Side-chain changes in an antibody Fv against a bacterial MarR family protein

The surface covered by the antibody consisted mainly of loops and helices of its target, a bacterial MarR family protein, and presented charged, polar and aromatic side chains along with stretches of accessible backbone.

Target sequence: MSGRFRYRRVYDDASSADEARVLVDRVWPRGVRKEELDLTEWLREVAPSTELRQWYSHQPEKFAEFRRRYRAQLRAPDRRRAVEHLDELARRGDVVLLTATRDADHSQAAVLAEWLNERQP

Starting Fv: VH: EVQLVQSGAEVKKPGASVKVSCKASGYAFTEYDLHWVRQAPGQGLEWIGYILLAQGRITYARKFQGRVTMTADTSTSTVYMELSSLRSEDTAVYYCARLPTDDYDFDDYWGQGTLVTVSS VL: DVQVTQSPSSLSASVGDRVTITCRSSQSIGYSLDYIYVSWYLHKPGKAPQLLIYETSVRFSGVPDRFSGSGSGTDFTLTISSLQPEDFATYYCQQKYGEFYTFGQGTKVEIK

Predicted complex (target, then binder):
């Protein structure tokens, strides 16, 4: 069976050795040293477009529309390689998606984890 | 409207310290980072560091490590930058600024600048 | 110790000229964990710096479309397609690598 996708904030995260750790932000987290994250990979290309991030601006009342628009972006050809890579990581075990976003439950990481889990057999 | 209002000009002797304040208004103070940047006469811009208020994290540029301290007072919405062991080459205009970040801040705001003069 | 070098250090140009300024990082890009975030600033004497471009190529609100940014890896470019009288100033690239920011030394653009 393929592993599960979860999400956590980089600032709230406790290191775990049992899963792939993938940063899904477009920009490196503020105040975080590279050694601190113990990343498997920084997969910037899966993040929402700059225009969508600016429109959302961390406004939870916009989350339902943000989720709809981001899921549409994830289906576009320019995300295909990044998505296939995440699926490949999941065949080897669980994956945690990391984000600097303050409210992770209303973040792209939450939408991405949900979407990737729905696509699993 | 967002404003960053800095303390007034300072004259200091070599070896002293200076503490510059930056009072923020017009936004949720703890939600955004504040940077410090300086420009010495005839020189370019130089990044000093920033304070990430929401997370209580601070990063200093390597050149200033050990001489700079940044603090904040949330009750007055004010950030402070203290530079110690002053030398004549620390004479500069010091700016506080809010700079664009990924998900929180797509805007750019600068304080008016504070001239610090270090002379005997 | 990341060093950021702008080229040229200064230039003279006429109104209407195309101006190109480059920004190069000494940081080696060798890992999937590496990315350099670049912003461009305009600075005039007696005023605070003004943001032109962030995230390599995104124009800041209110910035005319004659300003454009591009680049990848360690090499980045600011282009002014048709220089205007108000564009003579000193231009700085600012690079973020990990948690650190660094300004380039500046490029002074003089009229004529």

Every structure and every effect on binding described here was predicted by computation, and none was measured. Residues are numbered sequentially along each chain, not by an antibody scheme, and those of the binder are marked VH or VL. Each round made one change to the reference, the best design up to that point, which at first was the starting Fv.

The first round changed VH Leu52 to Ser in CDR-H2, where the leucine had rested against Tyr11 and Arg30 in the target's loops. The variant was a far poorer predicted binder and was set aside. It could not be placed on the target with confidence. Serine was probably too small to cover the two side chains that leucine had reached.

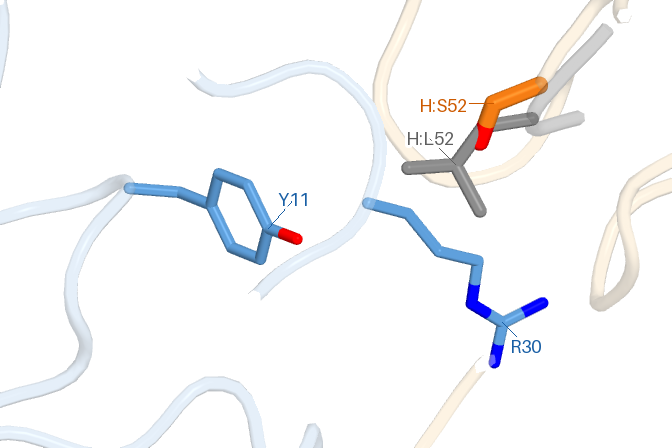
VH Leu52 to Ser, with the old side chain in gray, the new one in orange, and target Tyr11 and Arg30 in blue. Here and below, any dashes link polar atoms that lie close in one sampled model; the text goes by what most predictions agree on, which may be fewer bonds.

Round two changed VL Glu55 to Tyr. This CDR-L2 glutamate had formed a hydrogen bond with Thr50 and a salt bridge with Arg53, both on a target helix. A large predicted loss followed, and no reliable bound arrangement emerged. Removing the charge that complemented target Arg53, while adding a bulky ring, was the likely cause.

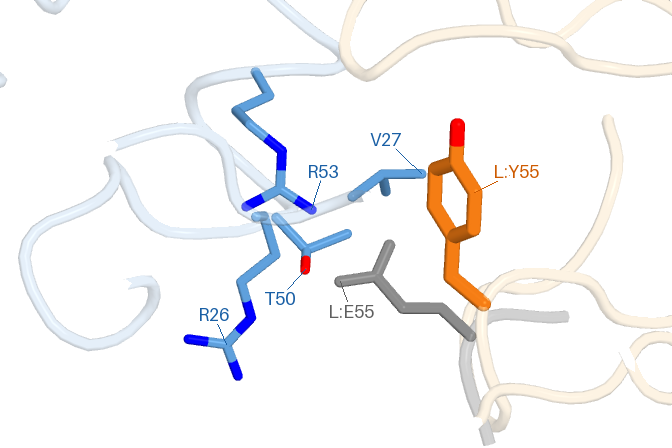
VL Glu55 to Tyr, with target Arg26, Val27, Thr50 and Arg53.

In CDR-H3, round three changed VH Asp103 to Thr. The aspartate had lain close to another negative charge, target Asp25. The modelled interaction became much weaker, and the position of the Fv was left uncertain. The nearby like charge did not explain this result. Presumably the carboxylate gained more from other neighbours, such as target Arg53, than it lost through repulsion.

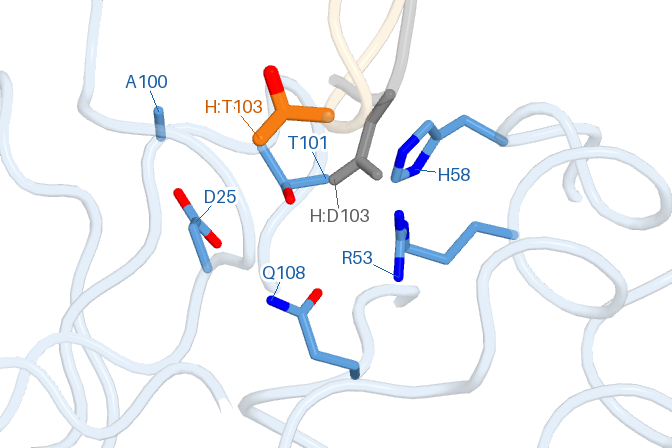
VH Asp103 to Thr among target Asp25, Arg53, His58 and Gln108.

Round four changed VL Ser32 to His, at a CDR-L1 position that had made no lasting contact with the target. Predicted binding stayed about the same, and the reference kept its serine. The histidine did reach target Glu41, but this extra contact apparently brought little net benefit.

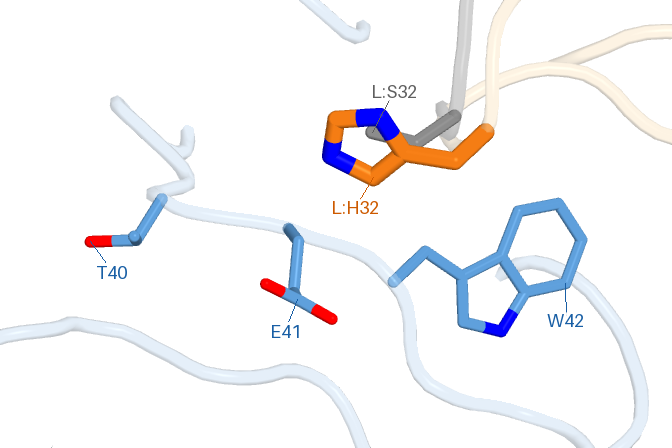
VL Ser32 to His near target Thr40, Glu41 and Trp42.

Round five changed VH Phe106 to Ile in CDR-H3. The phenyl ring had lain against Arg53 and Gln54 of a target helix. The change was predicted to impair binding and was dropped. Isoleucine held no consistent contact, and VH Tyr104 also parted from target Thr101. A shorter, branched side chain seemed unable to reach the helix as the flat ring had.

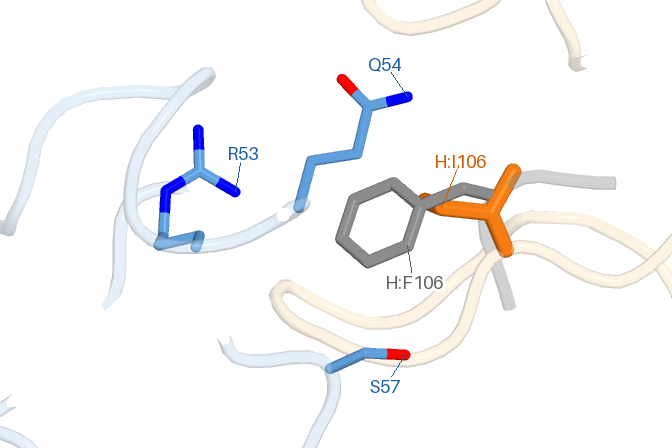
VH Phe106 to Ile, with target Arg53, Gln54 and Ser57.

The sixth round changed VH Tyr50 to Gly. This CDR-H2 tyrosine had covered target Arg30 and Gly31 and formed a hydrogen bond with the backbone of the latter. The result was a large predicted loss, with no trustworthy model of the complex. Glycine could supply neither the ring nor the hydroxyl, which probably left this target loop without an important support.

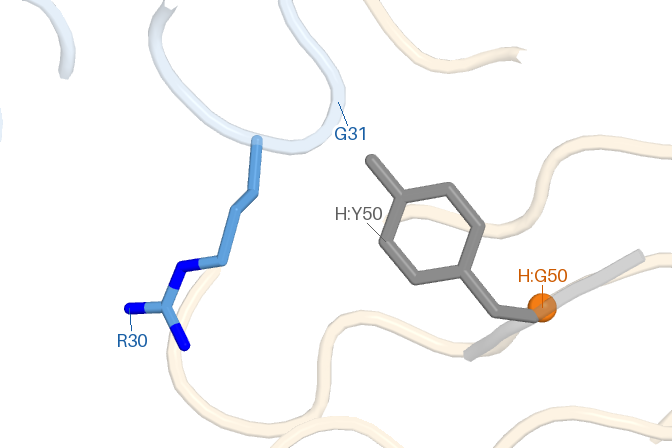
VH Tyr50 to Gly, superimposed on the reference pose beside target Arg30 and Gly31.

Round seven changed VH Gln55 to Glu, at a CDR-H2 site where glutamine had touched target Tyr11. The variant was a better predicted binder and became the reference. Glutamate preserved that contact and added a salt bridge to Arg9 on a target strand. Because the two side chains have nearly the same shape, the new charge was the likely source of the gain.

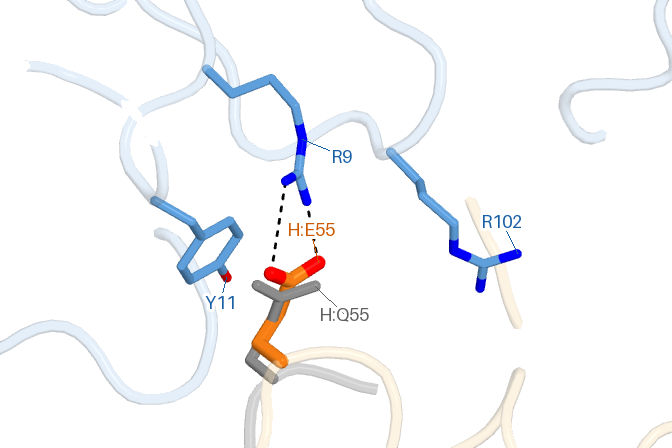
VH Gln55 to Glu, with target Arg9, Tyr11 and Arg102.

Round eight changed VH Leu52 to Tyr, replacing the leucine that lay against target Tyr11 and Arg30. The modelled interaction grew stronger, and the tyrosine joined VH Glu55 in the reference. It retained both contacts and added a hydrogen bond to target Arg30. Elsewhere, VH Asp103 settled against target Arg26 and Val27 but lost a salt bridge to Arg53, while VH Tyr104 left target Thr101. A broad ring with a polar tip probably suited the site, although these shifts may also have contributed.

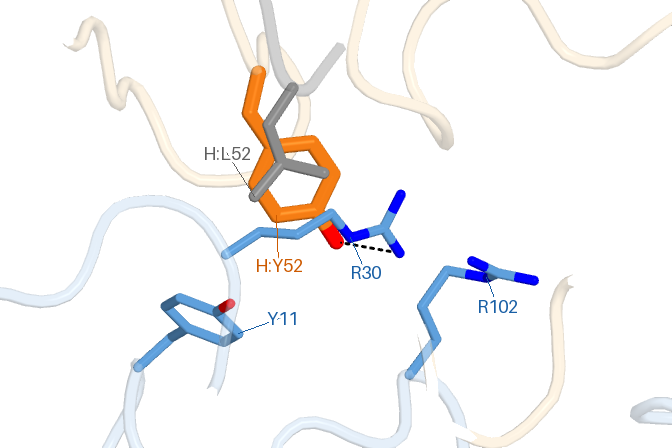
VH Leu52 to Tyr beside target Tyr11, Arg30 and Arg102.

In CDR-H1, round nine changed VH Glu31 to Asp. The glutamate had leaned on target Arg102 and formed a salt bridge with it. Expected affinity was essentially unaltered, so the reference stood. Aspartate made the same contacts, suggesting that the flexible arginine could accommodate an acid of either length.

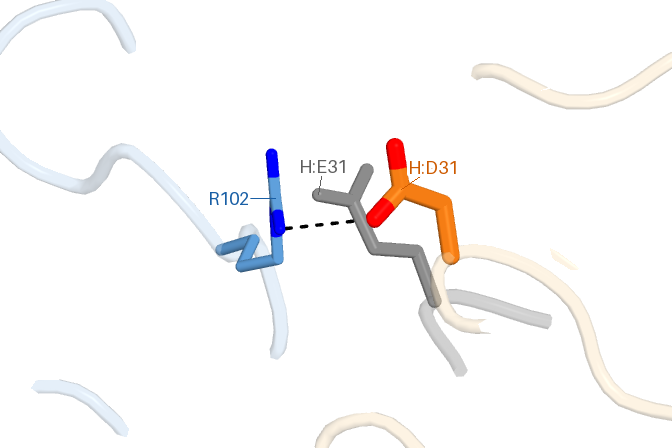
VH Glu31 to Asp next to target Arg102.

Round ten changed VH Asp33 to Ile, at a CDR-H1 position that had touched target Arg30 and paired with its charge. This was expected to reduce affinity and was not kept. Isoleucine still met the arginine, but without a salt bridge, the probable reason for the loss. VH Asp103 also lost hydrogen bonds to the backbone of target Arg26 and Val27, although VH Tyr104 regained target Thr101.

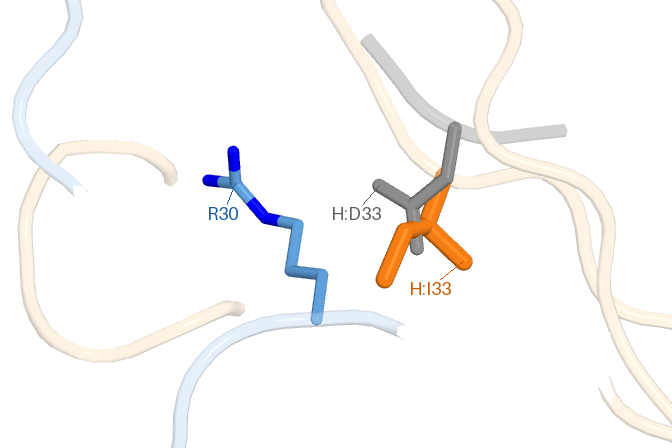
VH Asp33 to Ile, with target Arg30.

Round eleven changed VH Glu55 to Leu. The glutamate had bridged to target Arg9 while touching Tyr11. The variant proved a poorer predicted binder, and glutamate was retained. Leucine contacted target Tyr11 and Gly31, but the salt bridge disappeared, as did the hydrogen bonds from VH Tyr50 and VH Tyr52. A new ion pair between VH Asp105 and target Arg30 apparently did not compensate. As in round seven, negative charge seemed to be what mattered here.

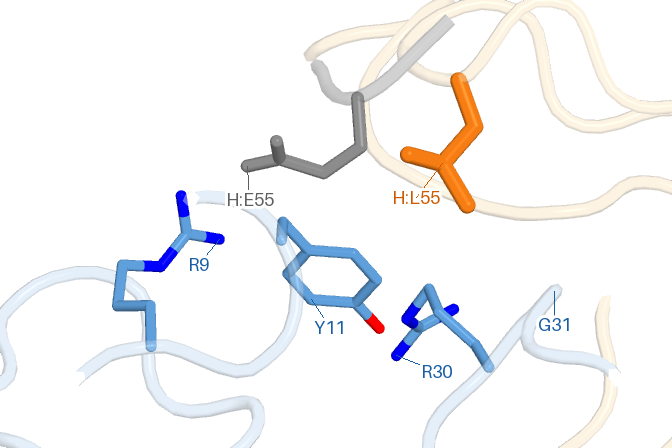
VH Glu55 to Leu among target Arg9, Tyr11, Arg30 and Gly31.

The twelfth round changed VH Phe106 to Ser, replacing the ring that rested on target Arg53 and Gln54. The modelled interaction weakened, and the reference was unchanged. Serine only grazed target Gln54. With both a small polar residue and an aliphatic one falling short, the reach and flat face of phenylalanine appeared to be its useful features.

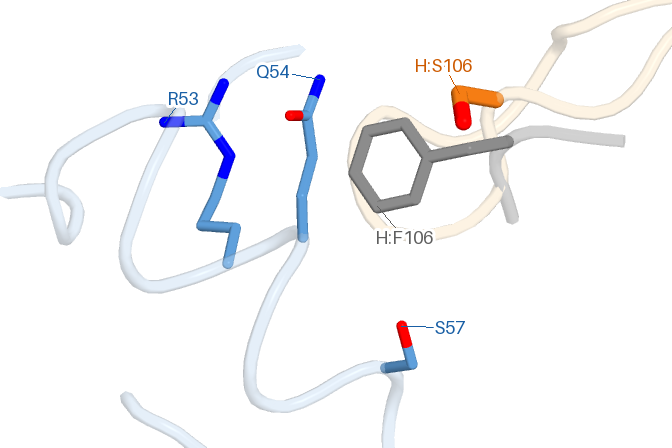
VH Phe106 to Ser near target Arg53, Gln54 and Ser57.

Round thirteen changed VH Asp33 to Gln, again at the salt bridge with target Arg30. The change was predicted to impair binding severely. Glutamine stayed in contact with the arginine but formed no ion pair. VL Glu99 lost touch with target Gly31, and VL Tyr37 gained a hydrogen bond to the backbone of target Arg26. Polarity alone seemed no substitute for charge, though the contacts did not explain why the loss was larger than with isoleucine.

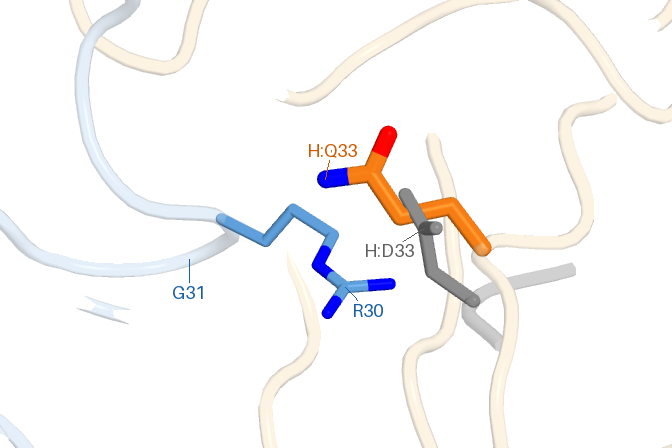
VH Asp33 to Gln beside target Arg30 and Gly31.

Round fourteen changed VH Tyr32 to Phe in CDR-H1, where the tyrosine had only brushed target Arg30. The predicted effect was neutral, and the change was not adopted. Phenylalanine made the same faint contact, while VL Glu99 parted from target Gly31. The hydroxyl evidently contributed little.

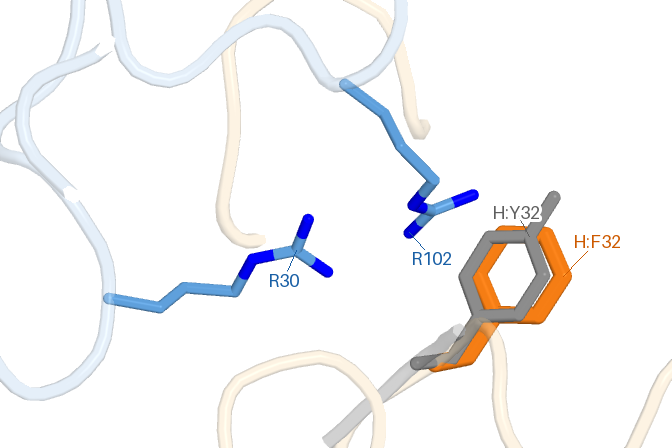
VH Tyr32 to Phe, with target Arg30 and Arg102.

Round fifteen changed VH Arg57 to Asn. This CDR-H2 arginine had lain against target Gly31, donated a hydrogen bond to its backbone and formed a salt bridge with target Glu36. The outcome was a predicted loss, so arginine stayed. Asparagine still touched the glycine but made neither polar interaction, probably for want of length and charge. VL Leu33 also lost contact with target Glu41.

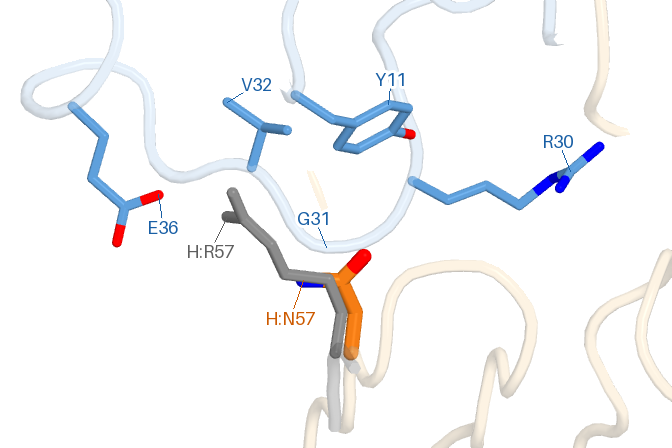
VH Arg57 to Asn near target Tyr11, Gly31 and Glu36.

Round sixteen changed VH Tyr52 to Lys. The tyrosine had covered target Tyr11 and Arg30 and formed a hydrogen bond with the arginine. Lysine was expected to reduce affinity sharply, and the variant had no dependable placement on the target. A slender, positively charged side chain probably covered the site poorly and was repelled by target Arg30.

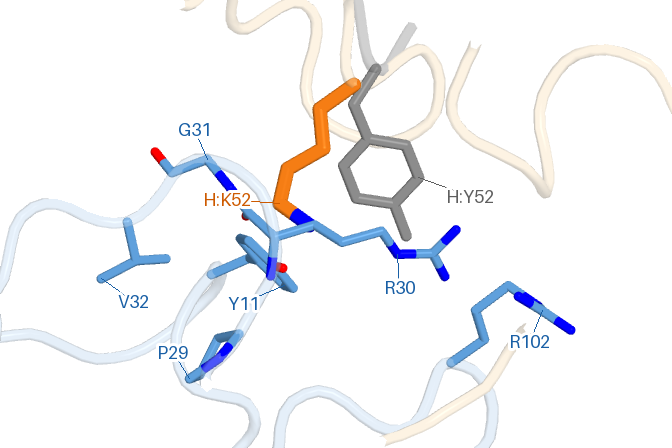
VH Tyr52 to Lys, superimposed on the reference pose with target Tyr11, Arg30, Gly31 and Arg102.

Round seventeen changed VL Tyr37 to Asp in CDR-L1, where the ring had rested on target Val27. The change brought a predicted gain and entered the reference. Aspartate formed salt bridges with target Arg26 and Arg44. VL Glu55 also engaged target Arg26 while giving up its hydrogen bond to Thr50, VH Thr101 met target Arg30, and VH Asp103 no longer pressed against target Val27. Pairing with the arginines was probably worth more than the ring's nonpolar contact.

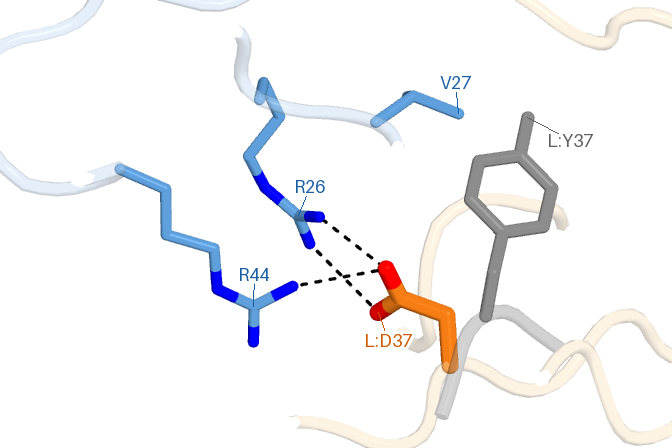
VL Tyr37 to Asp, with target Arg26, Val27 and Arg44.

The best design overall combined VH Gln55 to Glu, VH Leu52 to Tyr and VL Tyr37 to Asp. It was a far better predicted binder than the starting Fv, and its interface was modelled with confidence.

Final Fv: VH: EVQLVQSGAEVKKPGASVKVSCKASGYAFTEYDLHWVRQAPGQGLEWIGYIYLAEGRITYARKFQGRVTMTADTSTSTVYMELSSLRSEDTAVYYCARLPTDDYDFDDYWGQGTLVTVSS VL: DVQVTQSPSSLSASVGDRVTITCRSSQSIGYSLDYIDVSWYLHKPGKAPQLLIYETSVRFSGVPDRFSGSGSGTDFTLTISSLQPEDFATYYCQQKYGEFYTFGQGTKVEIK

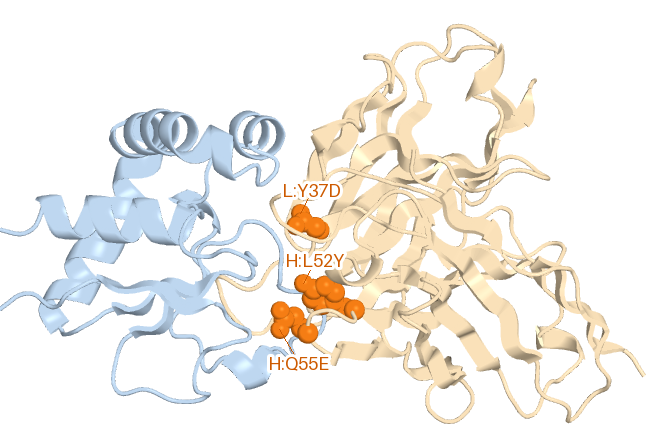
The whole final complex, with the target in pale blue, the binder in pale orange and the side chains that differ from the start as orange spheres.

Above all, the predictions favored acidic side chains facing the target's arginines: VH Asp33 at Arg30, VH Glu55 at Arg9, VL Asp37 at Arg26 and Arg44, and VL Glu55 at Arg53. Either acid served at VH position 31, opposite target Arg102, and VH Asp103 was preferred to threonine despite lying near target Asp25. Where the target offered the acidic Glu36, the long, basic VH Arg57 was favored. Aromatic rings supplied the other main support, with VH Tyr50 at target Gly31, VH Tyr52 across target Tyr11 and Arg30, and VH Phe106 against target Arg53 and Gln54.

The predictions argued against neutralizing the paired charges, trading those rings for smaller side chains, or placing a positive charge beside target Arg30. They were indifferent to an added contact at VL position 32 and to the hydroxyl of VH Tyr32. Rings were not preferred everywhere, however: at VL position 37, within reach of target arginines, the predictions favored a small acid.